Mutating a minibinder against a winged helix-turn-helix regulator

The starting design is a 69-residue minibinder that lays two helices against a winged helix-turn-helix transcriptional regulator from Halobacteriales. The target sequence may be just one domain of that protein. Every structure and outcome here comes from computation, not from measurement.

Target: MSETRDRVAAQVRETPGIHFNGLVRALDLAPGQVQYHLGRLRSADSIAEQRLYGRTHYYPPSYDEWERRALALLSRETASDVVAALLDEGTARPSAVAERVGIARSTLEWHLDRLVEQDLVRKERDARNRVTLALARPEETARLLRRATPSLPGRLVDRFTRLIDHLLEE

Starting design: MSEEEKKEEERRRLMRKARKMILLHRQFVKTYLKLFGDEDPEEVLETIEEATEYLINALKKIREKIKKL

The predicted pose of the binder on its target:
Amino acid sequence: MSETRDRVAAQVRETPGIHFNGLVRALDLAPGQVQYHLGRLRSADSIAEQRLYGRTHYYPPSYDEWERRALALLSRETASDVVAALLDEGTARPSAVAERVGIARSTLEWHLDRLVEQDLVRKERDARNRVTLALARPEETARLLRRATPSLPGRLVDRFTRLIDHLLEE
Amino acid sequence: MSEEEKKEEERRRLMRKARKMILLHRQFVKTYLKLFGDEDPEEVLETIEEATEYLINALKKIREKIKKL
Repeated sequence: MSETRDRVAAQVRETPGIHFNGLVRALDLAPGQVQYHLGRLRSADSIAEQRLYGRTHYYPPSYDEWERRALALLSRETASDVVAALLDEGTARPSAVAERVGIARSTLEWHLDRLVEQDLVRKERDARNRVTLALARPEETARLLRRATPSLPGRLVDRFTRLIDHLLEE
Repeated sequence: MSEEEKKEEERRRLMRKARKMILLHRQFVKTYLKLFGDEDPEEVLETIEEATEYLINALKKIREKIKKL
């Protein structure tokens, strides 16, 4: 079909859960062009869309409802960093997650509210009745996380080096 | 507080920092391999090496600070 429409479809395939402005930046196209081609792709059932927390996210049609919600949230860098931390630990205290990711506790709570609401994270209680965090579907979440952001490998390195630098400066 | 007590407190503080750095590196490697361990082996190993060199350099800085106490 058109080369531009093929580029839009390929970008959605490469980064499932990408939002509209992410597509515009990635393709370096006018927003009207992107909107037009997304409309054509949606009409042809070549992509799916879902609005979540004020953004419209785009996917290949093969992703189910939970997967689409997960990809949309994981497209946010901080949310993906929180989820990556929980993959390693299995369960963790909120304070430990915030420290590992390098964010304020209030920032963590903002992301947790959404992650819990969309069934990616569960809040549980340990033997001392303290809140612990766990992934609702850890194996499927790991699979989606690898797809959600091509920047994640670099961000894990950058976060690590930033945490080291912070400890050296204290 | 005595000068010796201040030096000993600083040694303990620096050692706590070193322990945290080592733990952060271990967590990074574990998470990275879980997520990307099946990717291009050369890129995976280069990434792990980069993070490991960063830890080594940070630990050398801690050692220098302890040596000067």

The binder's first helix makes most of the contacts. Its Met21, Leu24, Phe28, Tyr32 and Phe36 follow a hydrophobic stripe on the target's last helix, from Leu168 back through Phe160 to Leu152, while its polar side chains reach toward a loop carrying target Asp88 and Glu89. The second helix adds contacts around target Phe160, Ile164 and Leu168. Each mutant is built on, and compared with, the best design so far, called the template.

Assuming the binder acquires K20W, the complex is predicted to be less stable. In the first helix, Lys20 forms a salt bridge with target Glu99 and rests against target Leu167. Tryptophan is bulky and cannot pair with that charge, but the mutant yields no reliable binding mode, so the cause is uncertain. The template stays.

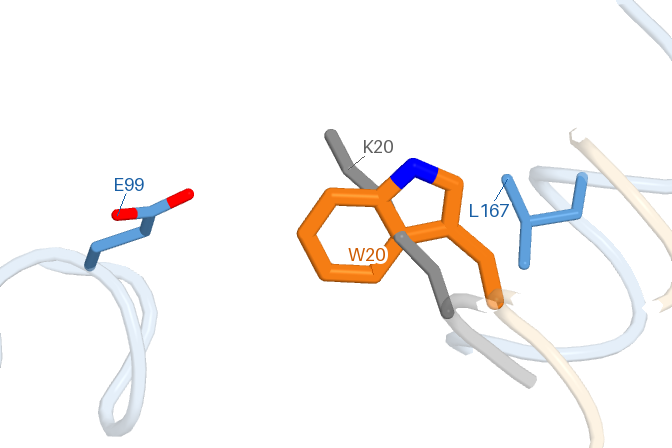
K20W beside target Glu99 and Leu167, with the old side chain gray, the new one orange and target residues blue. Each close-up shows one of several predicted models, with close polar atoms joined by dashes; some don't hold up in repeat predictions, and the text doesn't count them.

Provided A51G is present, the binder's modelled grip stays about the same. Ala51, in the second helix, lies against target Phe160, which glycine only grazes. The methyl group seems dispensable, though new contacts from binder Thr31 to target Leu156 and binder Leu35 to target Arg146 may offset its loss. The mutation is not kept.

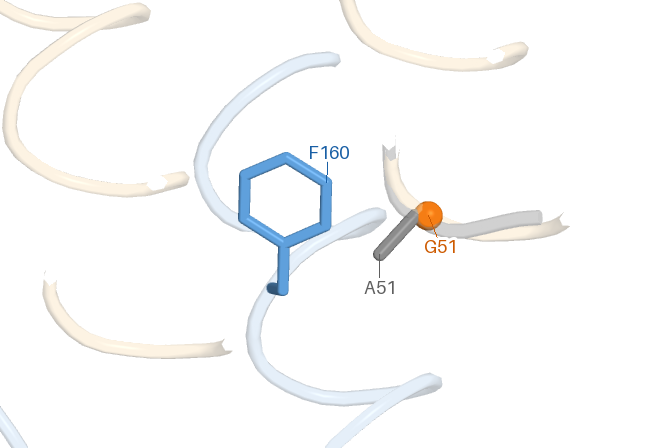
A51G beside target Phe160.

In the K17Q mutant, predicted recognition of the target roughly equals the template's. Lys17 hydrogen-bonds to the backbone of target Leu167 and Glu170, at the end of the chain, and packs against both. Glutamine gives up the packing but keeps the hydrogen bonds, suggesting that a long donor serves here even without a charge. Lys17 stays.

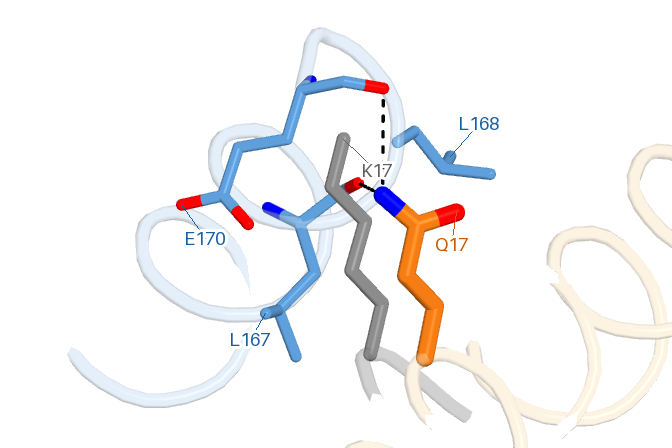
K17Q with target Leu167, Leu168 and Glu170.

T47A/Y54H is expected to raise affinity for the target. Both positions are in the second helix, and residue 47 only brushes target Val157 before and after. His54 keeps tyrosine's hydrogen bond to target Asp165 and its packing on Thr161 and Ile164, but no longer packs on the aspartate. Binder Tyr32 and Glu50 gain contact with target Leu156 and Val157, respectively. A smaller ring may let the helices settle closer, although neither mutation is tested alone. This mutant becomes the template.

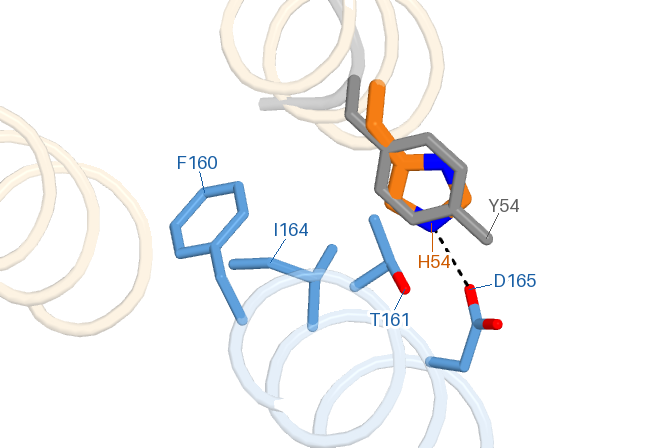
Y54H among target Phe160, Thr161, Ile164 and Asp165.

Within the binder, M21I/Y32F/H54Y sharply decreases predicted affinity. In the template, Met21 fits against target Ile164, Leu167 and Leu168, Tyr32 covers target Pro153 and Leu156, and His54 bonds to target Asp165. The mutant puts a branched side chain in place of flexible methionine, removes a hydroxyl and restores the larger ring at 54. No dependable model of the complex emerges, so the blame cannot be divided. All three mutations are dropped.

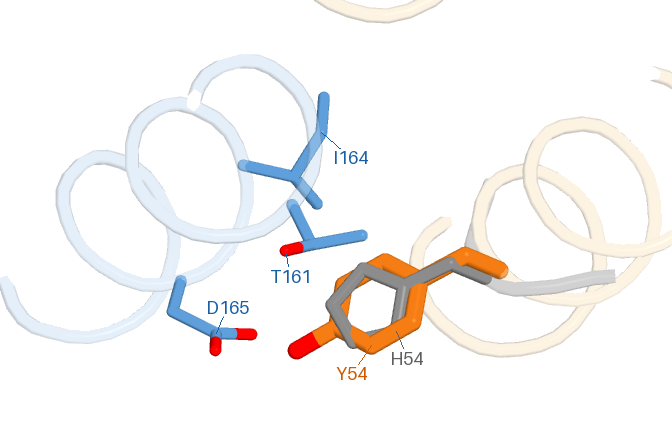
H54Y, laid onto the earlier design's pose, with target Thr161, Ile164 and Asp165.

If the binder takes on K30R/F36N, the modelled complex is less stable. Lys30 has a salt bridge with target Asp88, and Phe36, late in the first helix, lies against target Arg146, Leu152 and Pro153. Neither replacement keeps a lasting contact. The binder shifts, and its Leu35 leaves target Leu87, Ala142 and Leu145. Losing the aromatic ring plausibly unseats this end, though the two mutations are confounded here. The template is unchanged.

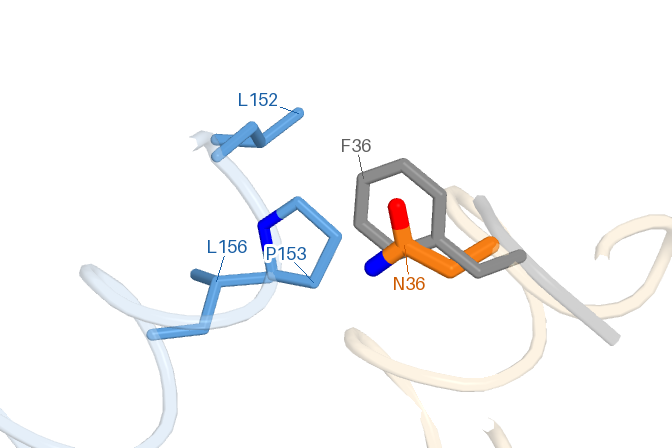
F36N with target Leu152, Pro153 and Leu156, the old binder laid onto the new pose.

With R26N/K34A/A58S present, the predicted hold on the target loosens. Residue 26 has no persistent contact in either form. Lys34 takes part in a backbone hydrogen bond with target Arg146, which Ala34 scarcely reaches. Ser58 still meets target Leu168, but brings a hydroxyl to a nonpolar surface. Either of these last two changes could contribute, and none of the three is retained.

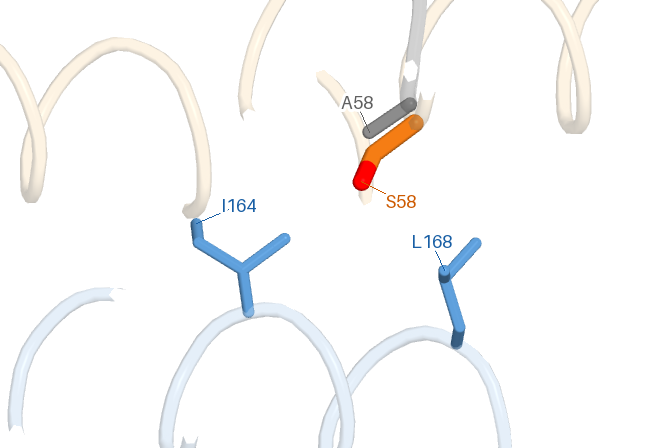
A58S beside target Ile164 and Leu168.

In the F28Y/E39V mutant, modelled recognition is poorer than in the template. Tyr28 occupies phenylalanine's place against target Leu156, Val157 and Phe160, while Val39 gives up a marginal contact with target Arg146. Binder Tyr32 loses target Leu156, and binder Glu50 loses target Val157. The added hydroxyl may fit badly in this greasy center, although E39V could share responsibility. The template stays.

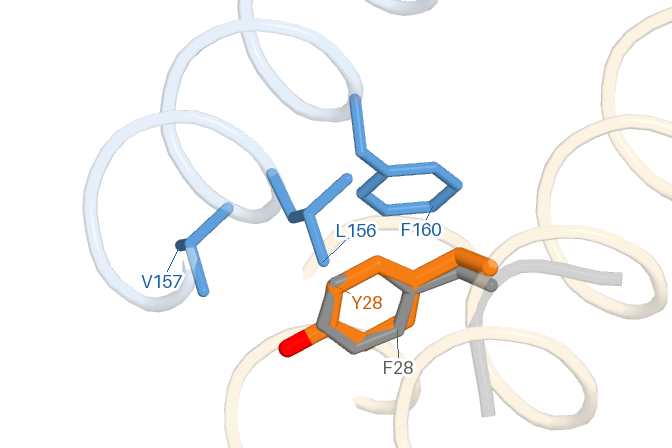
F28Y against target Leu156, Val157 and Phe160.

M21A/F36N is expected to leave affinity about intact. Ala21 only skims the leucine and isoleucine surface that methionine covers, and Asn36 lets go of target Arg146, Leu152 and Pro153. The binder repositions, losing its Leu35 packing but gaining hydrogen bonds from its Tyr32 to the target Pro153 backbone and from its Glu43 to target Ser151. The new arrangement may compensate, so the tie does not show that the old side chains are idle. The mutant is not adopted.

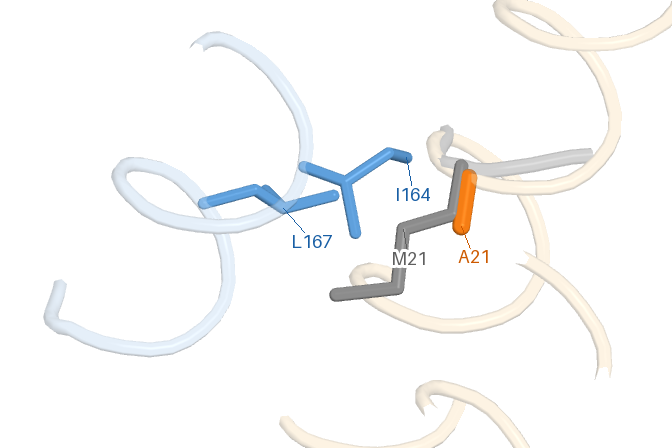
M21A with target Ile164 and Leu167, the old binder laid onto the new pose.

The K20Q/Q27W/K65R change increases the binder's predicted affinity. Gln20 stays against target Leu167 but gives up the salt bridge to Glu99. Trp27 replaces a glutamine that just brushes target Asp88, and it finds no stable partner in this model. Arg65, late in the second helix, keeps the hydrogen bond to the target Leu168 backbone and adds packing on that residue. Some packing is lost elsewhere, so the contacts do not clearly explain the gain. All three mutations enter the template.

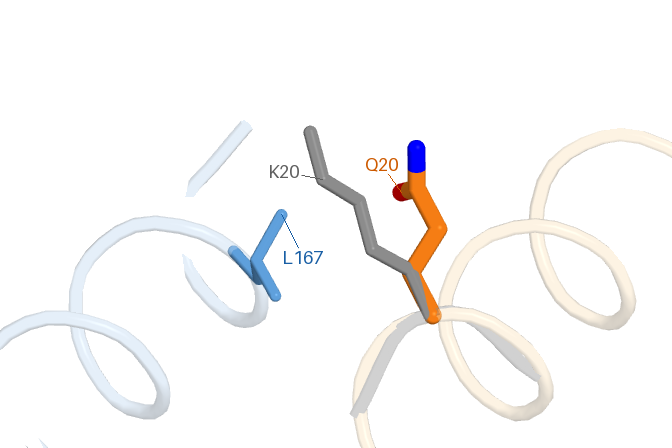
K20Q beside target Leu167, the old binder laid onto the new pose.

Assuming the binder acquires Y32H, the complex is predicted to be far less stable. Histidine still touches target Pro153 and Leu156, as tyrosine does, but the binder shifts and its Phe36 comes off target Leu152 and Pro153. A smaller, more polar ring probably supports this end of the hydrophobic stripe poorly. Tyr32 stays.

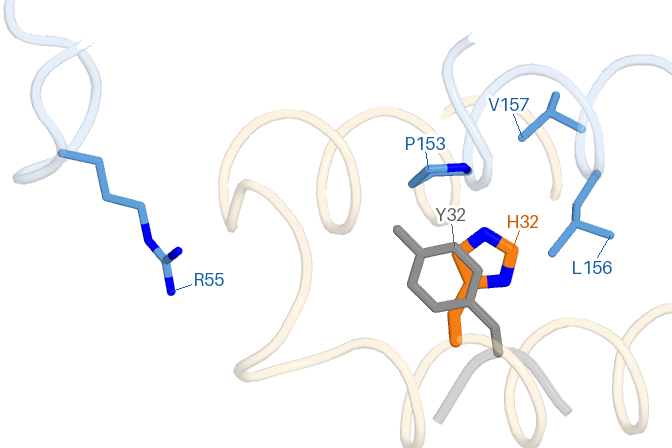
Y32H with target Arg55, Pro153, Leu156 and Val157.

Provided K30R is present, the modelled grip tightens. In the current template Lys30 has no consistent partner, whereas arginine packs against target Asp88 and forms a salt bridge with it. Its longer reach and broad charged group seem to suit this acidic loop. The same mutation made no lasting contact alongside F36N, so its benefit appears to depend on how the binder sits. This mutant is the new template.

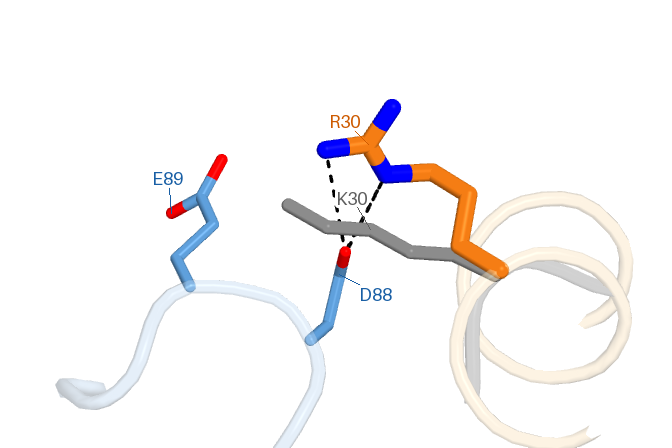
K30R near target Asp88 and Glu89, the old binder laid onto the new pose.

In the F36N mutant, predicted recognition falls below the template's. Phenylalanine covers target Leu152 and Pro153, while asparagine retains only the proline. The binder moves, breaking its Arg30 packing on target Asp88 and pulling its Trp27 from target Ala85 and Arg100, which the indole contacts in the current template. Every mutant carrying Asn36 shifts, suggesting that the phenyl ring helps fix the binder's position. Phe36 is kept.

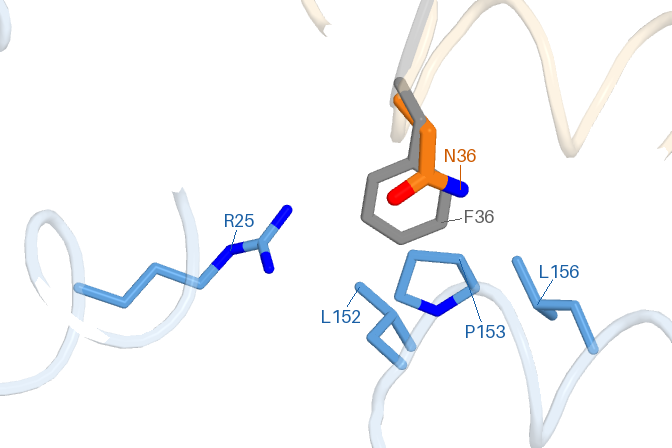
F36N with target Arg25, Leu152, Pro153 and Leu156, the old binder laid onto the new pose.

V44T is expected to raise affinity. Residue 44, in the second helix, has no sustained contact with the target as either valine or threonine. Binder Tyr32 gains packing on target Val157 as binder Glu50 loses it. Any effect is presumably indirect, perhaps through a small adjustment between the binder's helices. The mutation joins the template.

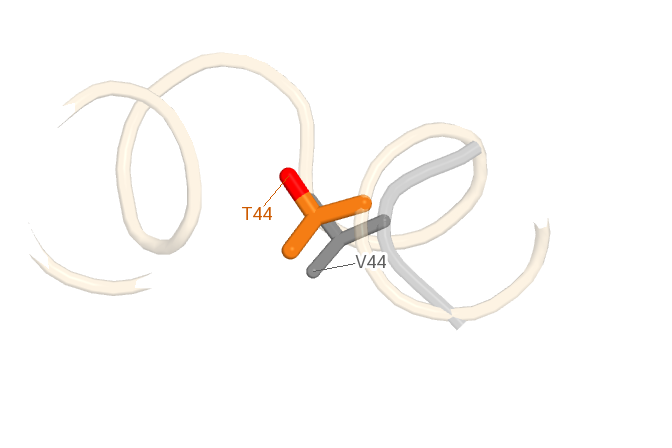
V44T, with no target residue close enough to be drawn.

Within the binder, W27Y decreases predicted affinity. Trp27 hydrogen-bonds to the backbone of target Ala85 and packs against Ala85, Arg100 and Leu156. Tyrosine instead lies against target Asp88 and Arg100, bonding to the arginine, and binder Tyr32 loses target Val157. The indole seems better able to span the gap between these target helices while donating to a backbone carbonyl. Trp27 stays.

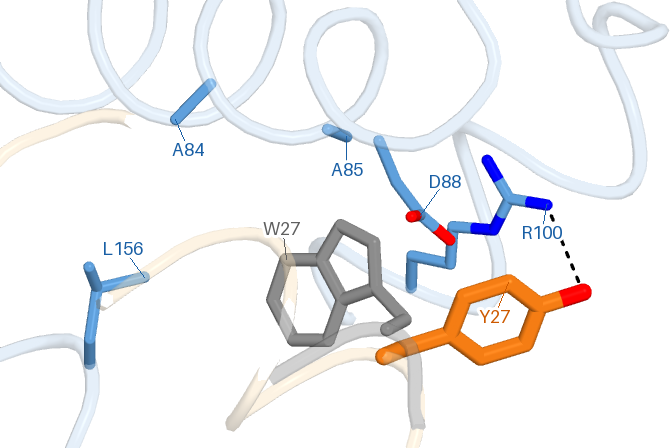
W27Y among target Ala84, Ala85, Asp88, Arg100 and Leu156.

If the binder takes on Q20K/W27Q, the modelled complex is less stable. Both mutations restore starting residues. Lys20 recovers its salt bridge with target Glu99, but Gln27 touches only target Asp88 and Arg100, giving up Ala85 and Leu156. Together with the tyrosine result, this suggests that the indole's contacts are worth more than that salt bridge. The template is unchanged.

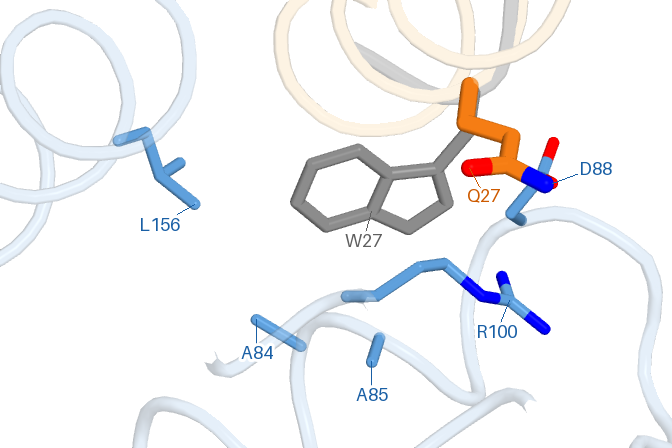
W27Q among target Ala84, Ala85, Asp88, Arg100 and Leu156.

With K17S present, the predicted hold loosens. Serine keeps the hydrogen bond to the target Leu167 backbone but loses both the bond and the packing with Glu170. Since glutamine reached both backbone groups and was tolerated in an earlier template, length probably matters more than charge. Lys17 remains.

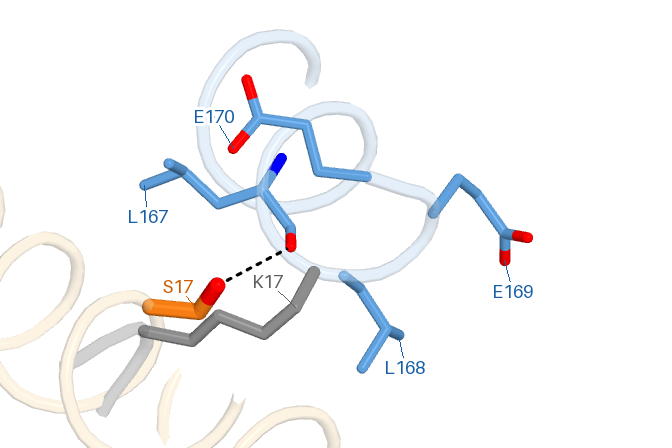
K17S with target Leu167, Leu168, Glu169 and Glu170.

In the Q20G/F28V/R30A mutant, modelled recognition is much poorer than in the template. Gly20 loses target Leu167, Val28 retains target Leu156 and Phe160 but not Val157, and Ala30 gives up the salt bridge with target Asp88. The binder shifts, separating its Trp27 from target Ala85 and its Arg26 from target Glu89. Trimming three side chains along one helix likely removes too much support, though their shares are unknown. None is carried forward.

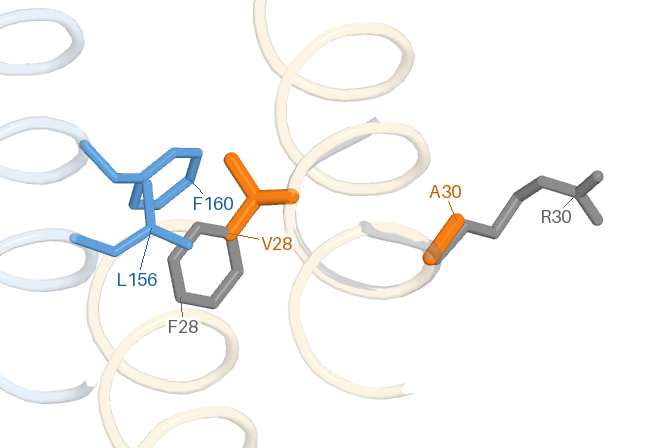
F28V and R30A with target Leu156 and Phe160, the old binder laid onto the new pose.

Q20Y/M21W/E50K is expected to lower affinity greatly. Tyr20 keeps target Leu167 and adds a hydrogen bond to Glu99, Trp21 meets the same residues as methionine, and Lys50 packs on target Val157, which glutamate hardly touches. However, binder Tyr32 loses Val157 and binder Arg65 loses its packing on target Leu168. Two adjacent large rings may crowd the interface, but the contacts alone do not account for so large a drop. The template stays.

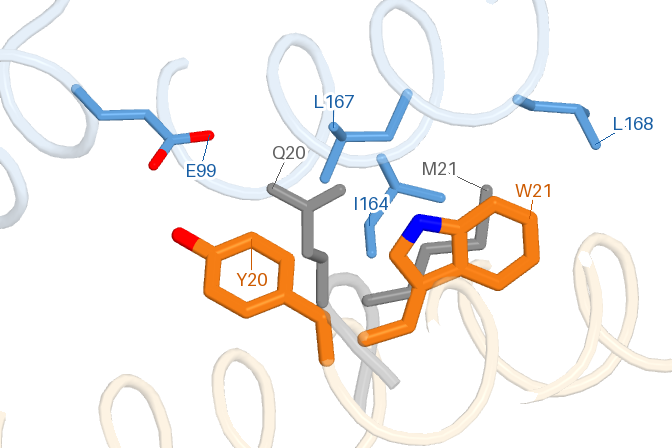
M21W and Q20Y with target Glu99, Ile164, Leu167 and Leu168.

The best design overall is the template reached with V44T, which carries K20Q/Q27W/K30R/V44T/T47A/Y54H/K65R. It is predicted to bind far better than the starting design, and its interface is modelled with confidence.

Final design: MSEEEKKEEERRRLMRKARQMILLHRWFVRTYLKLFGDEDPEETLEAIEEATEHLINALKKIRERIKKL

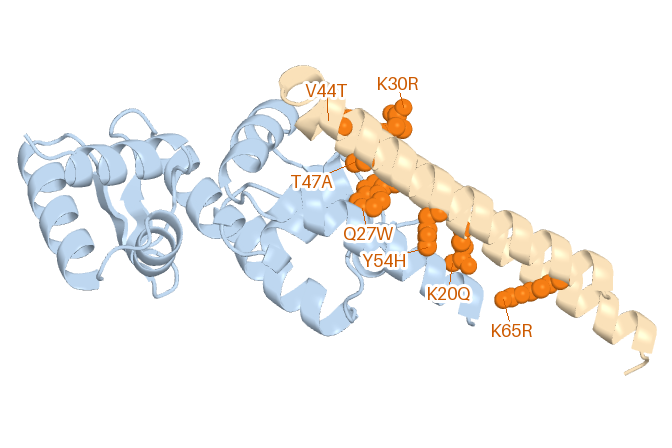
The whole final complex, with the target pale blue, the binder pale orange and side chains that differ from the start as orange spheres.

The predictions favor a binder that covers the hydrophobic stripe on the target's last helix. Binder Phe28 sits at its center, on target Leu156, Val157 and Phe160, with Leu24 alongside. Binder Tyr32 and Phe36 supply large rings at the Pro153 end, and flexible Met21 serves the Leu167 end. The single mutations support keeping the rings at 32 and 36, whereas the evidence for 21 and 28 comes only from combinations.

Around that core, the predictions favor tryptophan at binder position 27 to reach target Ala85, arginine at 30 for target Asp88, and a long hydrogen-bond donor at 17 for the target's terminal backbone. Gln20, His54 and Arg65 belong to successful combinations without being tested alone, and Thr44 helps from outside the interface.

The changes to avoid, by these predictions, are smaller polar residues at 32 or 36, a short side chain at 17, replacement of Trp27, and bulky aromatics at 20 and probably 21. A new salt bridge or hydrogen bond at the rim is not enough by itself, as several mutants gain one and still fare worse.